Biochemist: A phenylalanine sits in a loop at this site on the target, the ribosomal silencing factor RsfS from Chloroflexota. What does a binder need here?

The target sequence is MLTGIEISRYIANLALLKDADDIVVFDMRPVVSFTDYFVIMTAETTRQANAIADDIKSKLKQKDVKLYSKQGNFNGGWVVLDYSFIMIHIFGESQRKYYNLEGFWKESIEVLRIQ

The starting minibinder, of 94 residues, is MEEKLFKETEEFIEEMKKILEKRLKEAEEKGDEEEINKTKVLLMELKVYEGNFYDKVDEIKKSDDEKKNEKIAEEMLKRFEKVKRKLKEALAKN

Predicted structure:
Amino acid sequence: MLTGIEISRYIANLALLKDADDIVVFDMRPVVSFTDYFVIMTAETTRQANAIADDIKSKLKQKDVKLYSKQGNFNGGWVVLDYSFIMIHIFGESQRKYYNLEGFWKESIEVLRIQ
Amino acid sequence: MEEKLFKETEEFIEEMKKILEKRLKEAEEKGDEEEINKTKVLLMELKVYEGNFYDKVDEIKKSDDEKKNEKIAEEMLKRFEKVKRKLKEALAKN
Repeated sequence: MLTGIEISRYIANLALLKDADDIVVFDMRPVVSFTDYFVIMTAETTRQANAIADDIKSKLKQKDVKLYSKQGNFNGGWVVLDYSFIMIHIFGESQRKYYNLEGFWKESIEVLRIQ
Repeated sequence: MEEKLFKETEEFIEEMKKILEKRLKEAEEKGDEEEINKTKVLLMELKVYEGNFYDKVDEIKKSDDEKKNEKIAEEMLKRFEKVKRKLKEALAKN
């Protein structure tokens, strides 16, 4: 049985294999959040973002991890895959800077970082 | 059950947007970087919730399958109650 953290680490590795940048996993449980884990990454192009999202969806389906919903598109610089206990954020560079990930570190637990 | 849930959720989302946008503007005026970041994250999570909510509303409206629609609405209600609780906790810390 895979835990939320094990699945989050798996997602980070899938993103790495698709050349996502600045991949971070946060444990959000110590803070007030709608989810247990954030998996955050940066993609450079719509094609890359779609490839990352499609691979994650395919691989998690094989593990019986259900997608609740997908939001956004990369034209807006932001795609979200909502797995309920994990929120996967695929940002473009501008949206990544807007959300200032350095601020998260004070209130959440950084589990993993792959630059 | 569905119409009341949809109306309550829509009203809640719009109310929370106004409150959080006001908080963000005030935090920006003060230069309170910690409050800015926290509020931006909550707005981001609310925006995702809003999108998911409307997608599920649309799914129910397009379907004649009563049992499927009941399951979707039940899950929507559980999420609504959780989001409501989490946002009230976030706002009550001060």

Structural biologist: That is the target's Phe34, which meets the binder's second and third helices. The second also crosses target strands carrying Phe38, Tyr68 and Trp78. All structures and outcomes here are model predictions, plausible but untested by experiment.

Biochemist: Starting from that binder, is N52S/E89I predicted to improve binding?

Structural biologist: Yes. In helix 2, Ser52 keeps asparagine's hydrogen bonds to target Gln71 and Asp82, while the binder's Asp55 takes over bonding to target Ser69. In helix 3, Ile89 only grazes target Val32, which glutamate lay against. Neither mutation can be credited alone, but both carry forward into the running best.

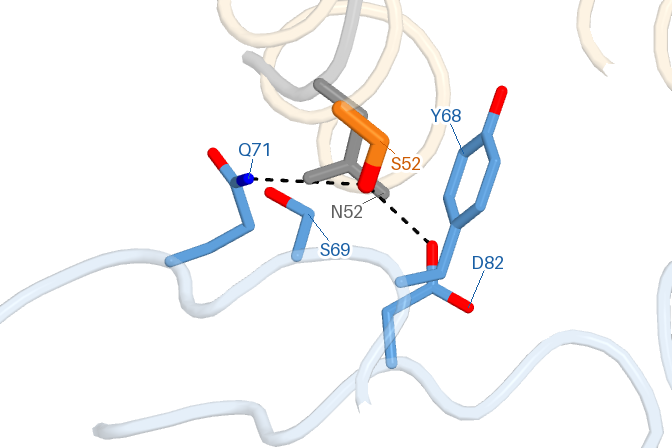
N52S beside target Tyr68, Ser69, Gln71 and Asp82, with the old side chain gray, the new one orange and target residues blue. Throughout, dashed lines are the polar contacts of just the one model drawn; only those that persist from model to model count as bonds in the text.

Biochemist: I'm curious whether K56L/R79K is expected to hold the target more firmly than the running best does.

Structural biologist: No, far less firmly, and the model cannot place this mutant reliably. The binder's Lys56 and Arg79 both lie against target Tyr68. Lys56 also hydrogen-bonds to its backbone, which a leucine side chain cannot do, and Arg79 forms a salt bridge with target Asp82. Either replacement could be responsible.

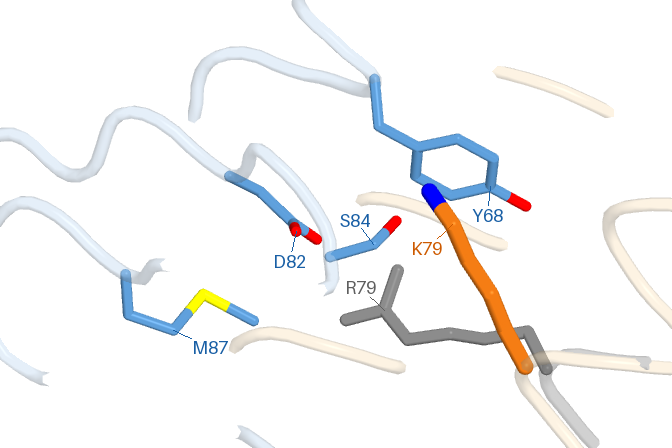
R79K laid onto the earlier pose, with target Tyr68, Asp82 and Ser84.

Biochemist: Choose a label for the predicted effect of G31D/K40R: beneficial, detrimental or neutral.

Structural biologist: Neutral. Binder position 31 is in a loop and makes no lasting contact as either residue. Arg40 rests against target Tyr98 as lysine does, so either long, basic side chain seems to serve.

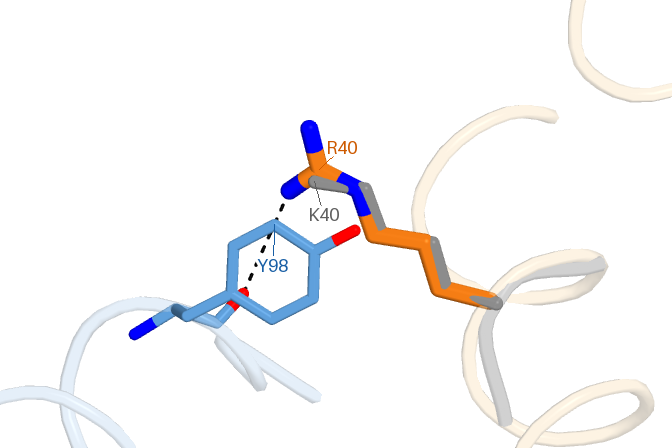
K40R beside target Tyr98.

Biochemist: How does predicted binding shift, if at all, with E45D/V48L?

Structural biologist: It shifts downward. In helix 2, Asp45 keeps glutamate's hydrogen bonds to target Ser33 and the Phe34 backbone, but no longer reaches target Phe38. Leu48 retains valine's contacts with target Val80 and Met87 but loses Trp78, as does the binder's Met44. The larger leucine may unsettle this hydrophobic patch.

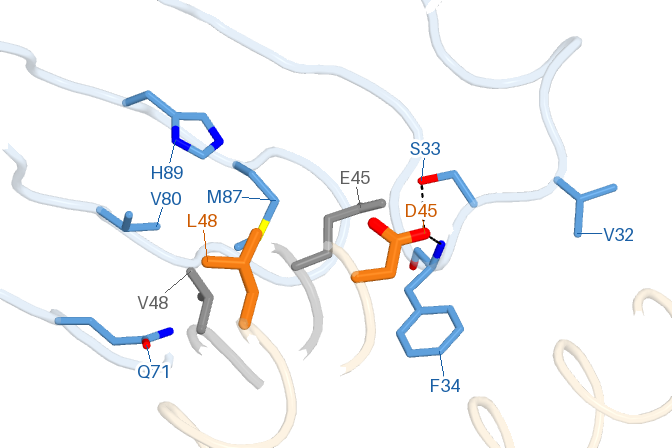
E45D and V48L with target Ser33, Phe34, Val80 and Met87.

Biochemist: Does K40W/V48Q represent an improvement in the model?

Structural biologist: No, a large regression, with no dependable bound structure. Glutamine puts a polar amide where the binder's Val48 meets target Trp78, Val80 and Met87, which is probably costly. Tryptophan replacing lysine beside target Tyr98 could also contribute.

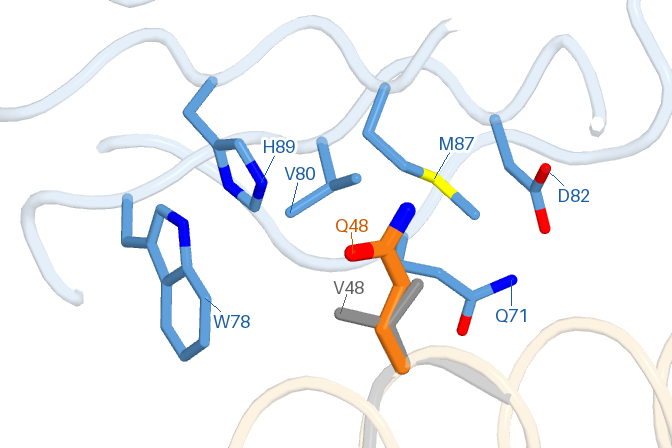
V48Q laid onto the earlier pose, with target Trp78, Val80 and Met87.

Biochemist: Quick question: should L46Y/D55F make it bind better?

Structural biologist: No, predicted binding stays about the same. Tyr46 gives up leucine's contact with target Phe34. Phe55 still lies against target Ser69 but loses aspartate's hydrogen bonds to Ser69 and Gln71. The binder's Ser52 and the backbone of its Val48 gain bonds to those residues, perhaps compensating.

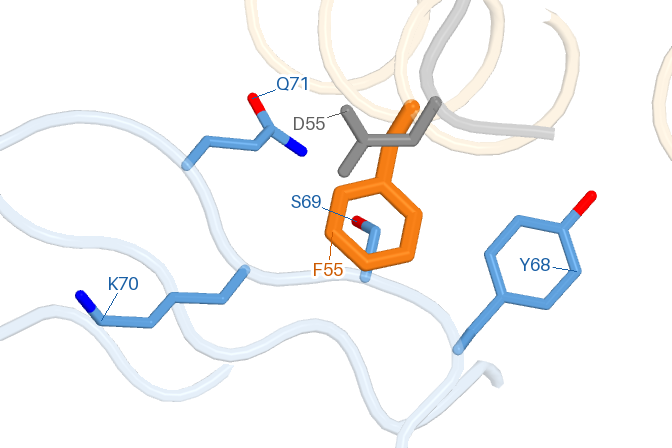
D55F beside target Ser69 and Gln71.

Biochemist: Does K38R/E45K improve computed binding?

Structural biologist: No, it makes it much worse. Arg38 loses lysine's faint contact with target Phe104. Lys45 reverses a charge and trades glutamate's hydrogen bonds to target Ser33 and Phe34 for one to the Val32 backbone. The binder's Leu46 and Tyr49 also leave target Phe34, so I suspect lysine fits this loop poorly, though it isn't tested alone.

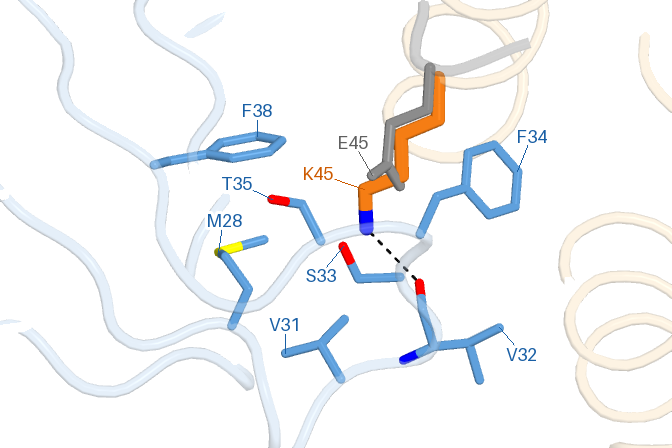
E45K beside target Val32, Ser33 and Phe34.

Biochemist: I'd appreciate your insight on whether E45N/A90G is predicted to bind more firmly than the running best.

Structural biologist: No, about as firmly. Asn45 touches target Phe34 and Phe38 without glutamate's hydrogen bonds, so those bonds appear dispensable. Gly90, lacking alanine's methyl group, only brushes target Val32, which the binder's Leu42 now contacts.

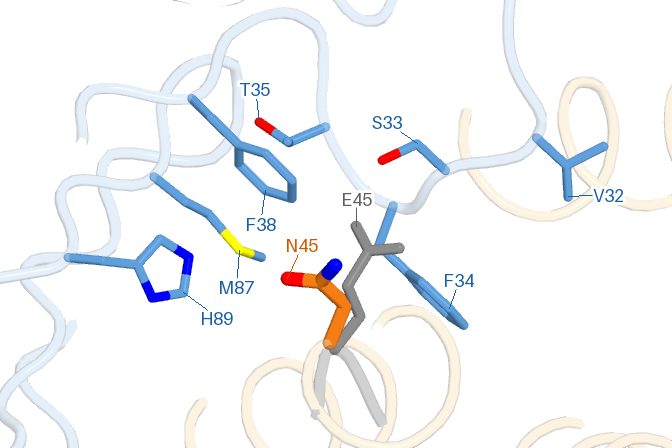
E45N with target Ser33, Phe34 and Phe38.

Biochemist: Is R79I expected to be beneficial, detrimental or neutral?

Structural biologist: Strongly detrimental, with no trustworthy placement on the target. This single mutation removes the helix 3 arginine that lies along target Tyr68, pairs with Asp82 and hydrogen-bonds to Ser84. Short, uncharged isoleucine can supply neither polar interaction. The lysine mutant also fares badly, hinting that charge alone is insufficient, although it carries K56L too.

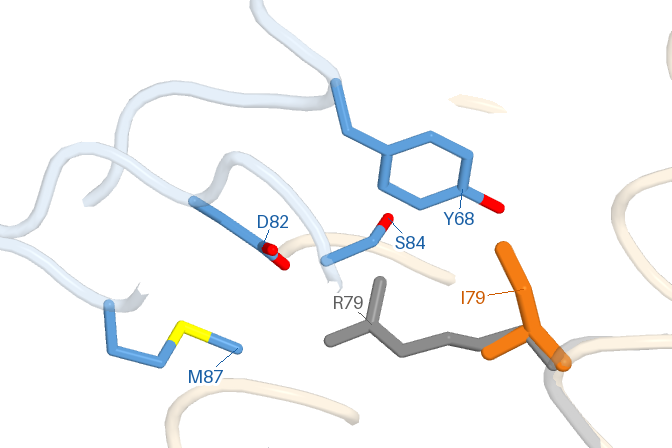
R79I laid onto the earlier pose, with target Tyr68, Asp82 and Ser84.

Biochemist: Could you tell me whether modelled binding shifts with L87I?

Structural biologist: It doesn't shift appreciably. Isoleucine meets target Phe34 from helix 3, as leucine does. The binder's Arg79 loses its hydrogen bond to target Ser84, as in some other neutral mutants, suggesting that arginine matters mainly for its other contacts.

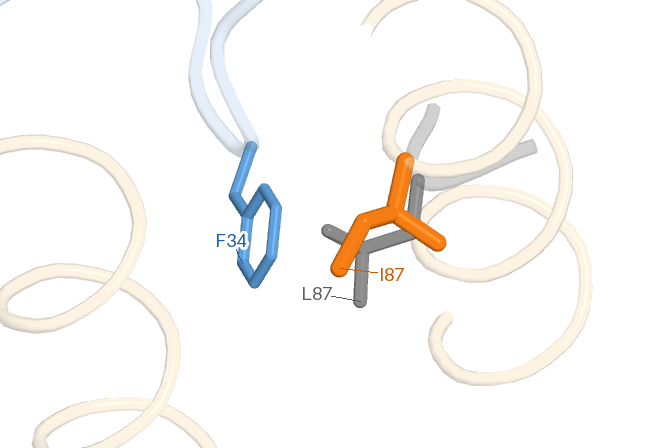
L87I beside target Phe34.

Biochemist: Is K82R/V83Y a predicted improvement?

Structural biologist: No, it is neither better nor worse. The binder's Arg82 preserves lysine's salt bridge with target Asp36, and Tyr83 takes valine's place against target Phe34. There seems to be room for the ring, but it finds no additional partner.

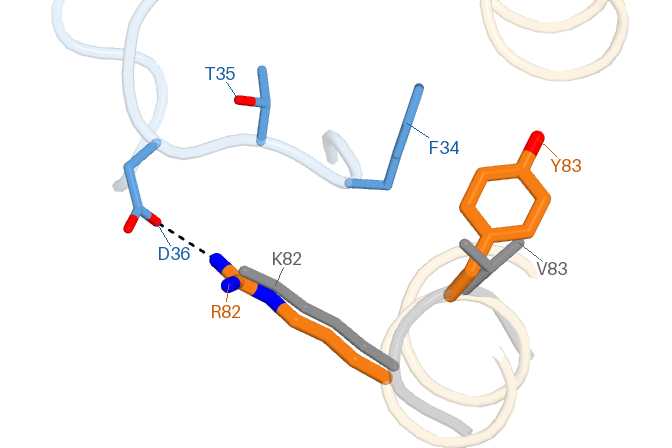
K82R and V83Y with target Phe34 and Asp36.

Biochemist: Briefly, does G51S/K56W bind better in the model?

Structural biologist: No, far worse, and its position on the target is uncertain. The binder's Gly51 skims target Ser69 and Gln71, where even serine might crowd the strand. Tryptophan replaces the flexible lysine that reaches the backbone of target Tyr68. I can't separate the two effects.

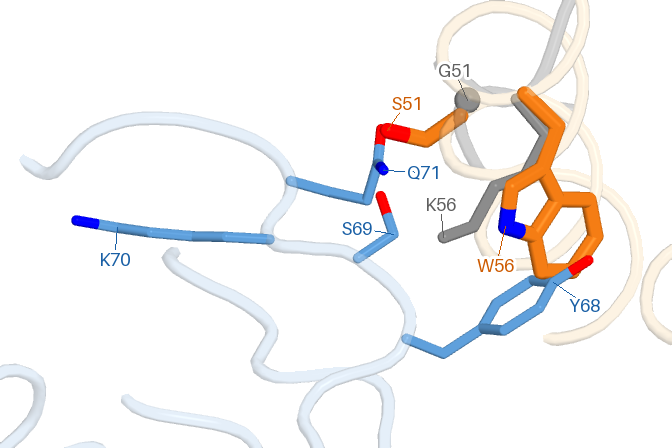
G51S and K56W laid onto the earlier pose, with target Tyr68, Ser69 and Gln71.

Biochemist: Would L87S be expected to improve binding?

Structural biologist: No, it's roughly neutral. Serine still touches target Phe34, and the binder's Leu42 and Lys86 gain contact with that ring as its Tyr49 loses it. Position 87 apparently doesn't require a large hydrophobic side chain.

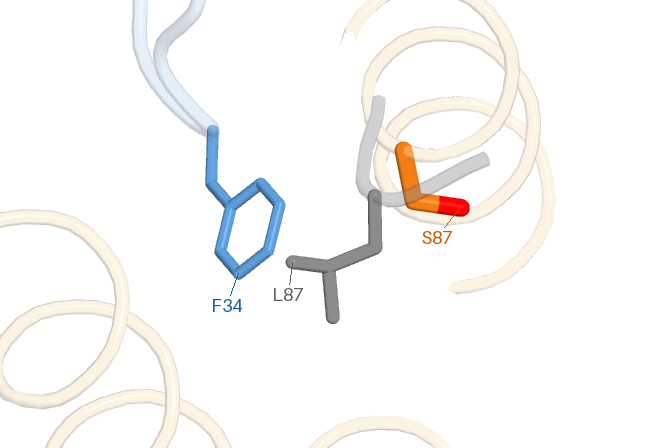
L87S beside target Phe34.

Biochemist: I wonder whether K56E/V83W gives a firmer predicted hold than the running best.

Structural biologist: No, a much weaker one, and no convincing complex emerges. Glutamate cannot donate lysine's hydrogen bond to the backbone of target Tyr68, and tryptophan may be too bulky for valine's place by target Phe34. Since tyrosine is tolerated there and every mutant replacing Lys56 fares badly, I lean toward K56E as the cause, without proof.

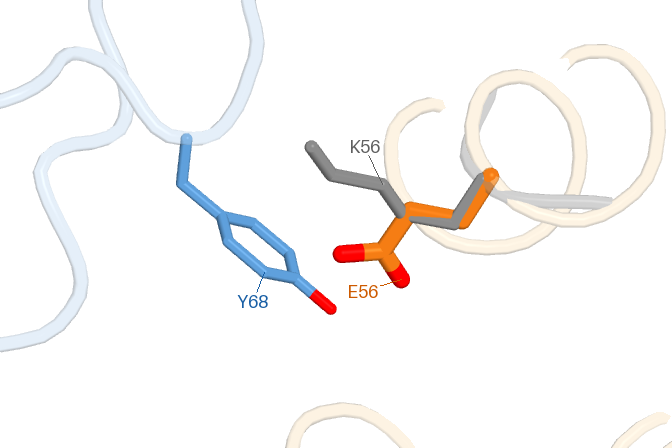
K56E laid onto the earlier pose, with target Tyr68.

Biochemist: Which label do the predictions give E45D alone: beneficial, detrimental or neutral?

Structural biologist: Neutral. The shorter aspartate keeps contact with target Phe34 but loses glutamate's hydrogen bonds and its reach to target Ser33 and Phe38. That points to V48L, alone or in combination, as the source of the decline with E45D/V48L.

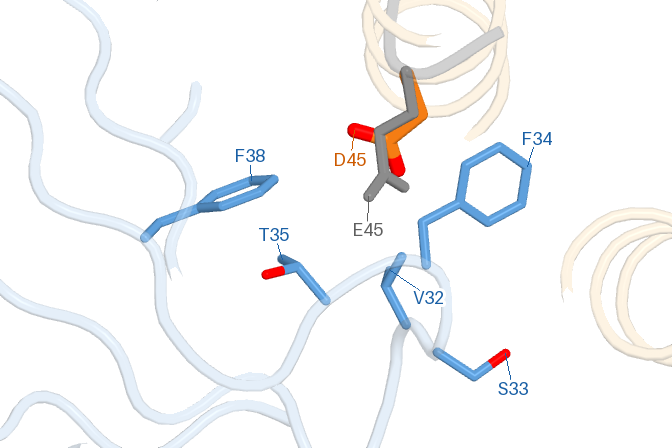
E45D with target Ser33, Phe34 and Phe38.

Biochemist: Can you tell me which way, if any, computed binding moves with E45Q/V48Y?

Structural biologist: Sharply downward. Gln45 keeps glutamate's hydrogen bonds to the target loop. Tyr48 retains valine's partners, target Trp78, Val80 and Met87, and adds Gln71, while the binder's Met44 loses target Tyr99. The contacts hardly explain so large a drop. Since position 45 accepts aspartate and asparagine, excess bulk at 48 is my inference.

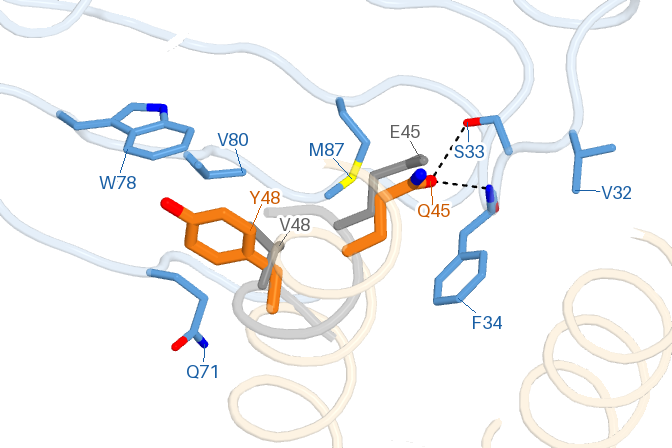
E45Q and V48Y with target Ser33, Phe34, Trp78, Val80 and Met87.

Biochemist: Does N37Q/V41F represent a gain in predicted binding?

Structural biologist: Yes, an improvement. Both lie in helix 2. Gln37 settles against target Phe104, which asparagine only grazes. Val41 contacts just that residue, whereas Phe41 also reaches target Met28, Ser33, Phe38 and Trp105. Filling this largely hydrophobic pocket is a likely explanation, though neither mutation is isolated. Both join the running best.

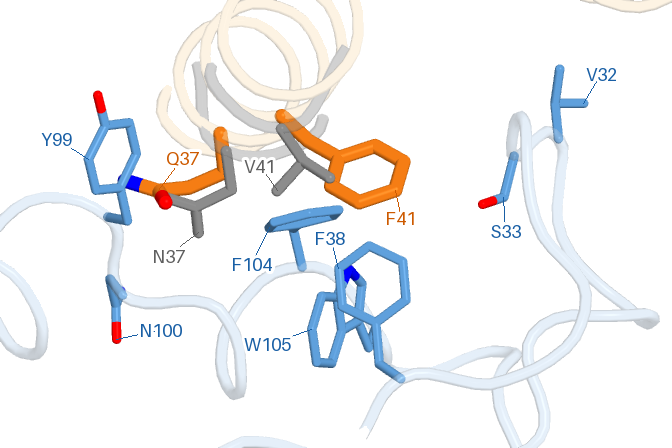
V41F and N37Q with target Ser33, Phe38, Phe104 and Trp105.

Biochemist: A quick one: does L42F make that binder bind better?

Structural biologist: Yes, predicted binding goes up. Leu42 has no persistent target contact in the running best, while phenylalanine extends from helix 2 to target Val32, probably shielding its nonpolar surface from water. The binder's Lys38 also gains contact with target Phe104. This mutation is kept.

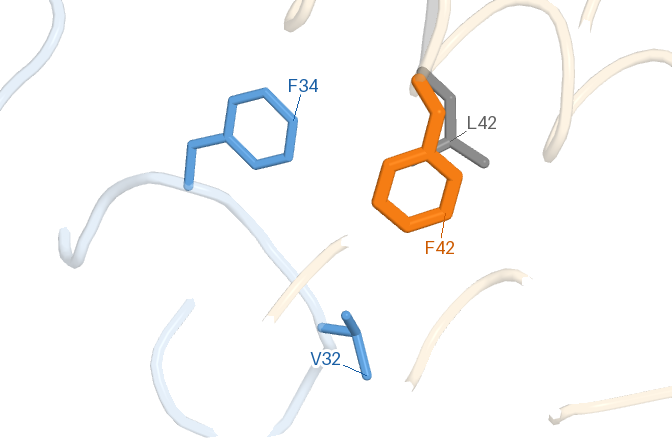
L42F with target Val32 and Phe34.

Biochemist: Which design is best overall?

Structural biologist: The one carrying N37Q/V41F/L42F/N52S/E89I. It is predicted to bind far better than the starting design, and its interface is modelled with confidence.

Its sequence is MEEKLFKETEEFIEEMKKILEKRLKEAEEKGDEEEIQKTKFFLMELKVYEGSFYDKVDEIKKSDDEKKNEKIAEEMLKRFEKVKRKLKIALAKN

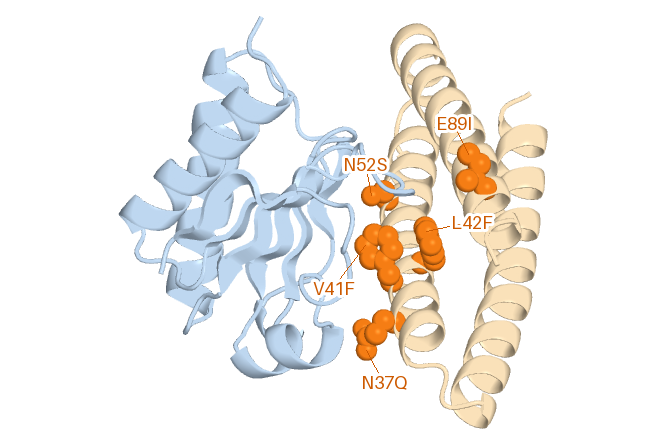
The final complex, with the target pale blue, the binder pale orange and side chains that differ from the start as orange spheres.

Biochemist: So what does this target want from a binder?

Structural biologist: The predictions favor phenylalanine at binder position 41, in the pocket lined by target Met28, Phe38 and Trp105, and another at 42, against target Val32. Across the strands they favor compact, nonpolar valine at 48, with the binder's Met44 sharing target Trp78. Around target Tyr68 and Asp82 they favor the binder's Arg79 for the salt bridge, a small hydrogen-bonding residue such as Ser52 and, less certainly, Lys56. Gln37 and Ile89 stay in the binder too, though their own contributions are unresolved.

Around target Phe34 there is more freedom: binder position 45 accepts glutamate, aspartate or asparagine, 83 accepts tyrosine, and 87 even serine. The clearest thing to avoid is losing the binder's Arg79. On the evidence of paired mutations, the predictions also argue against larger or polar residues at 48, lysine at 45 and replacing Lys56.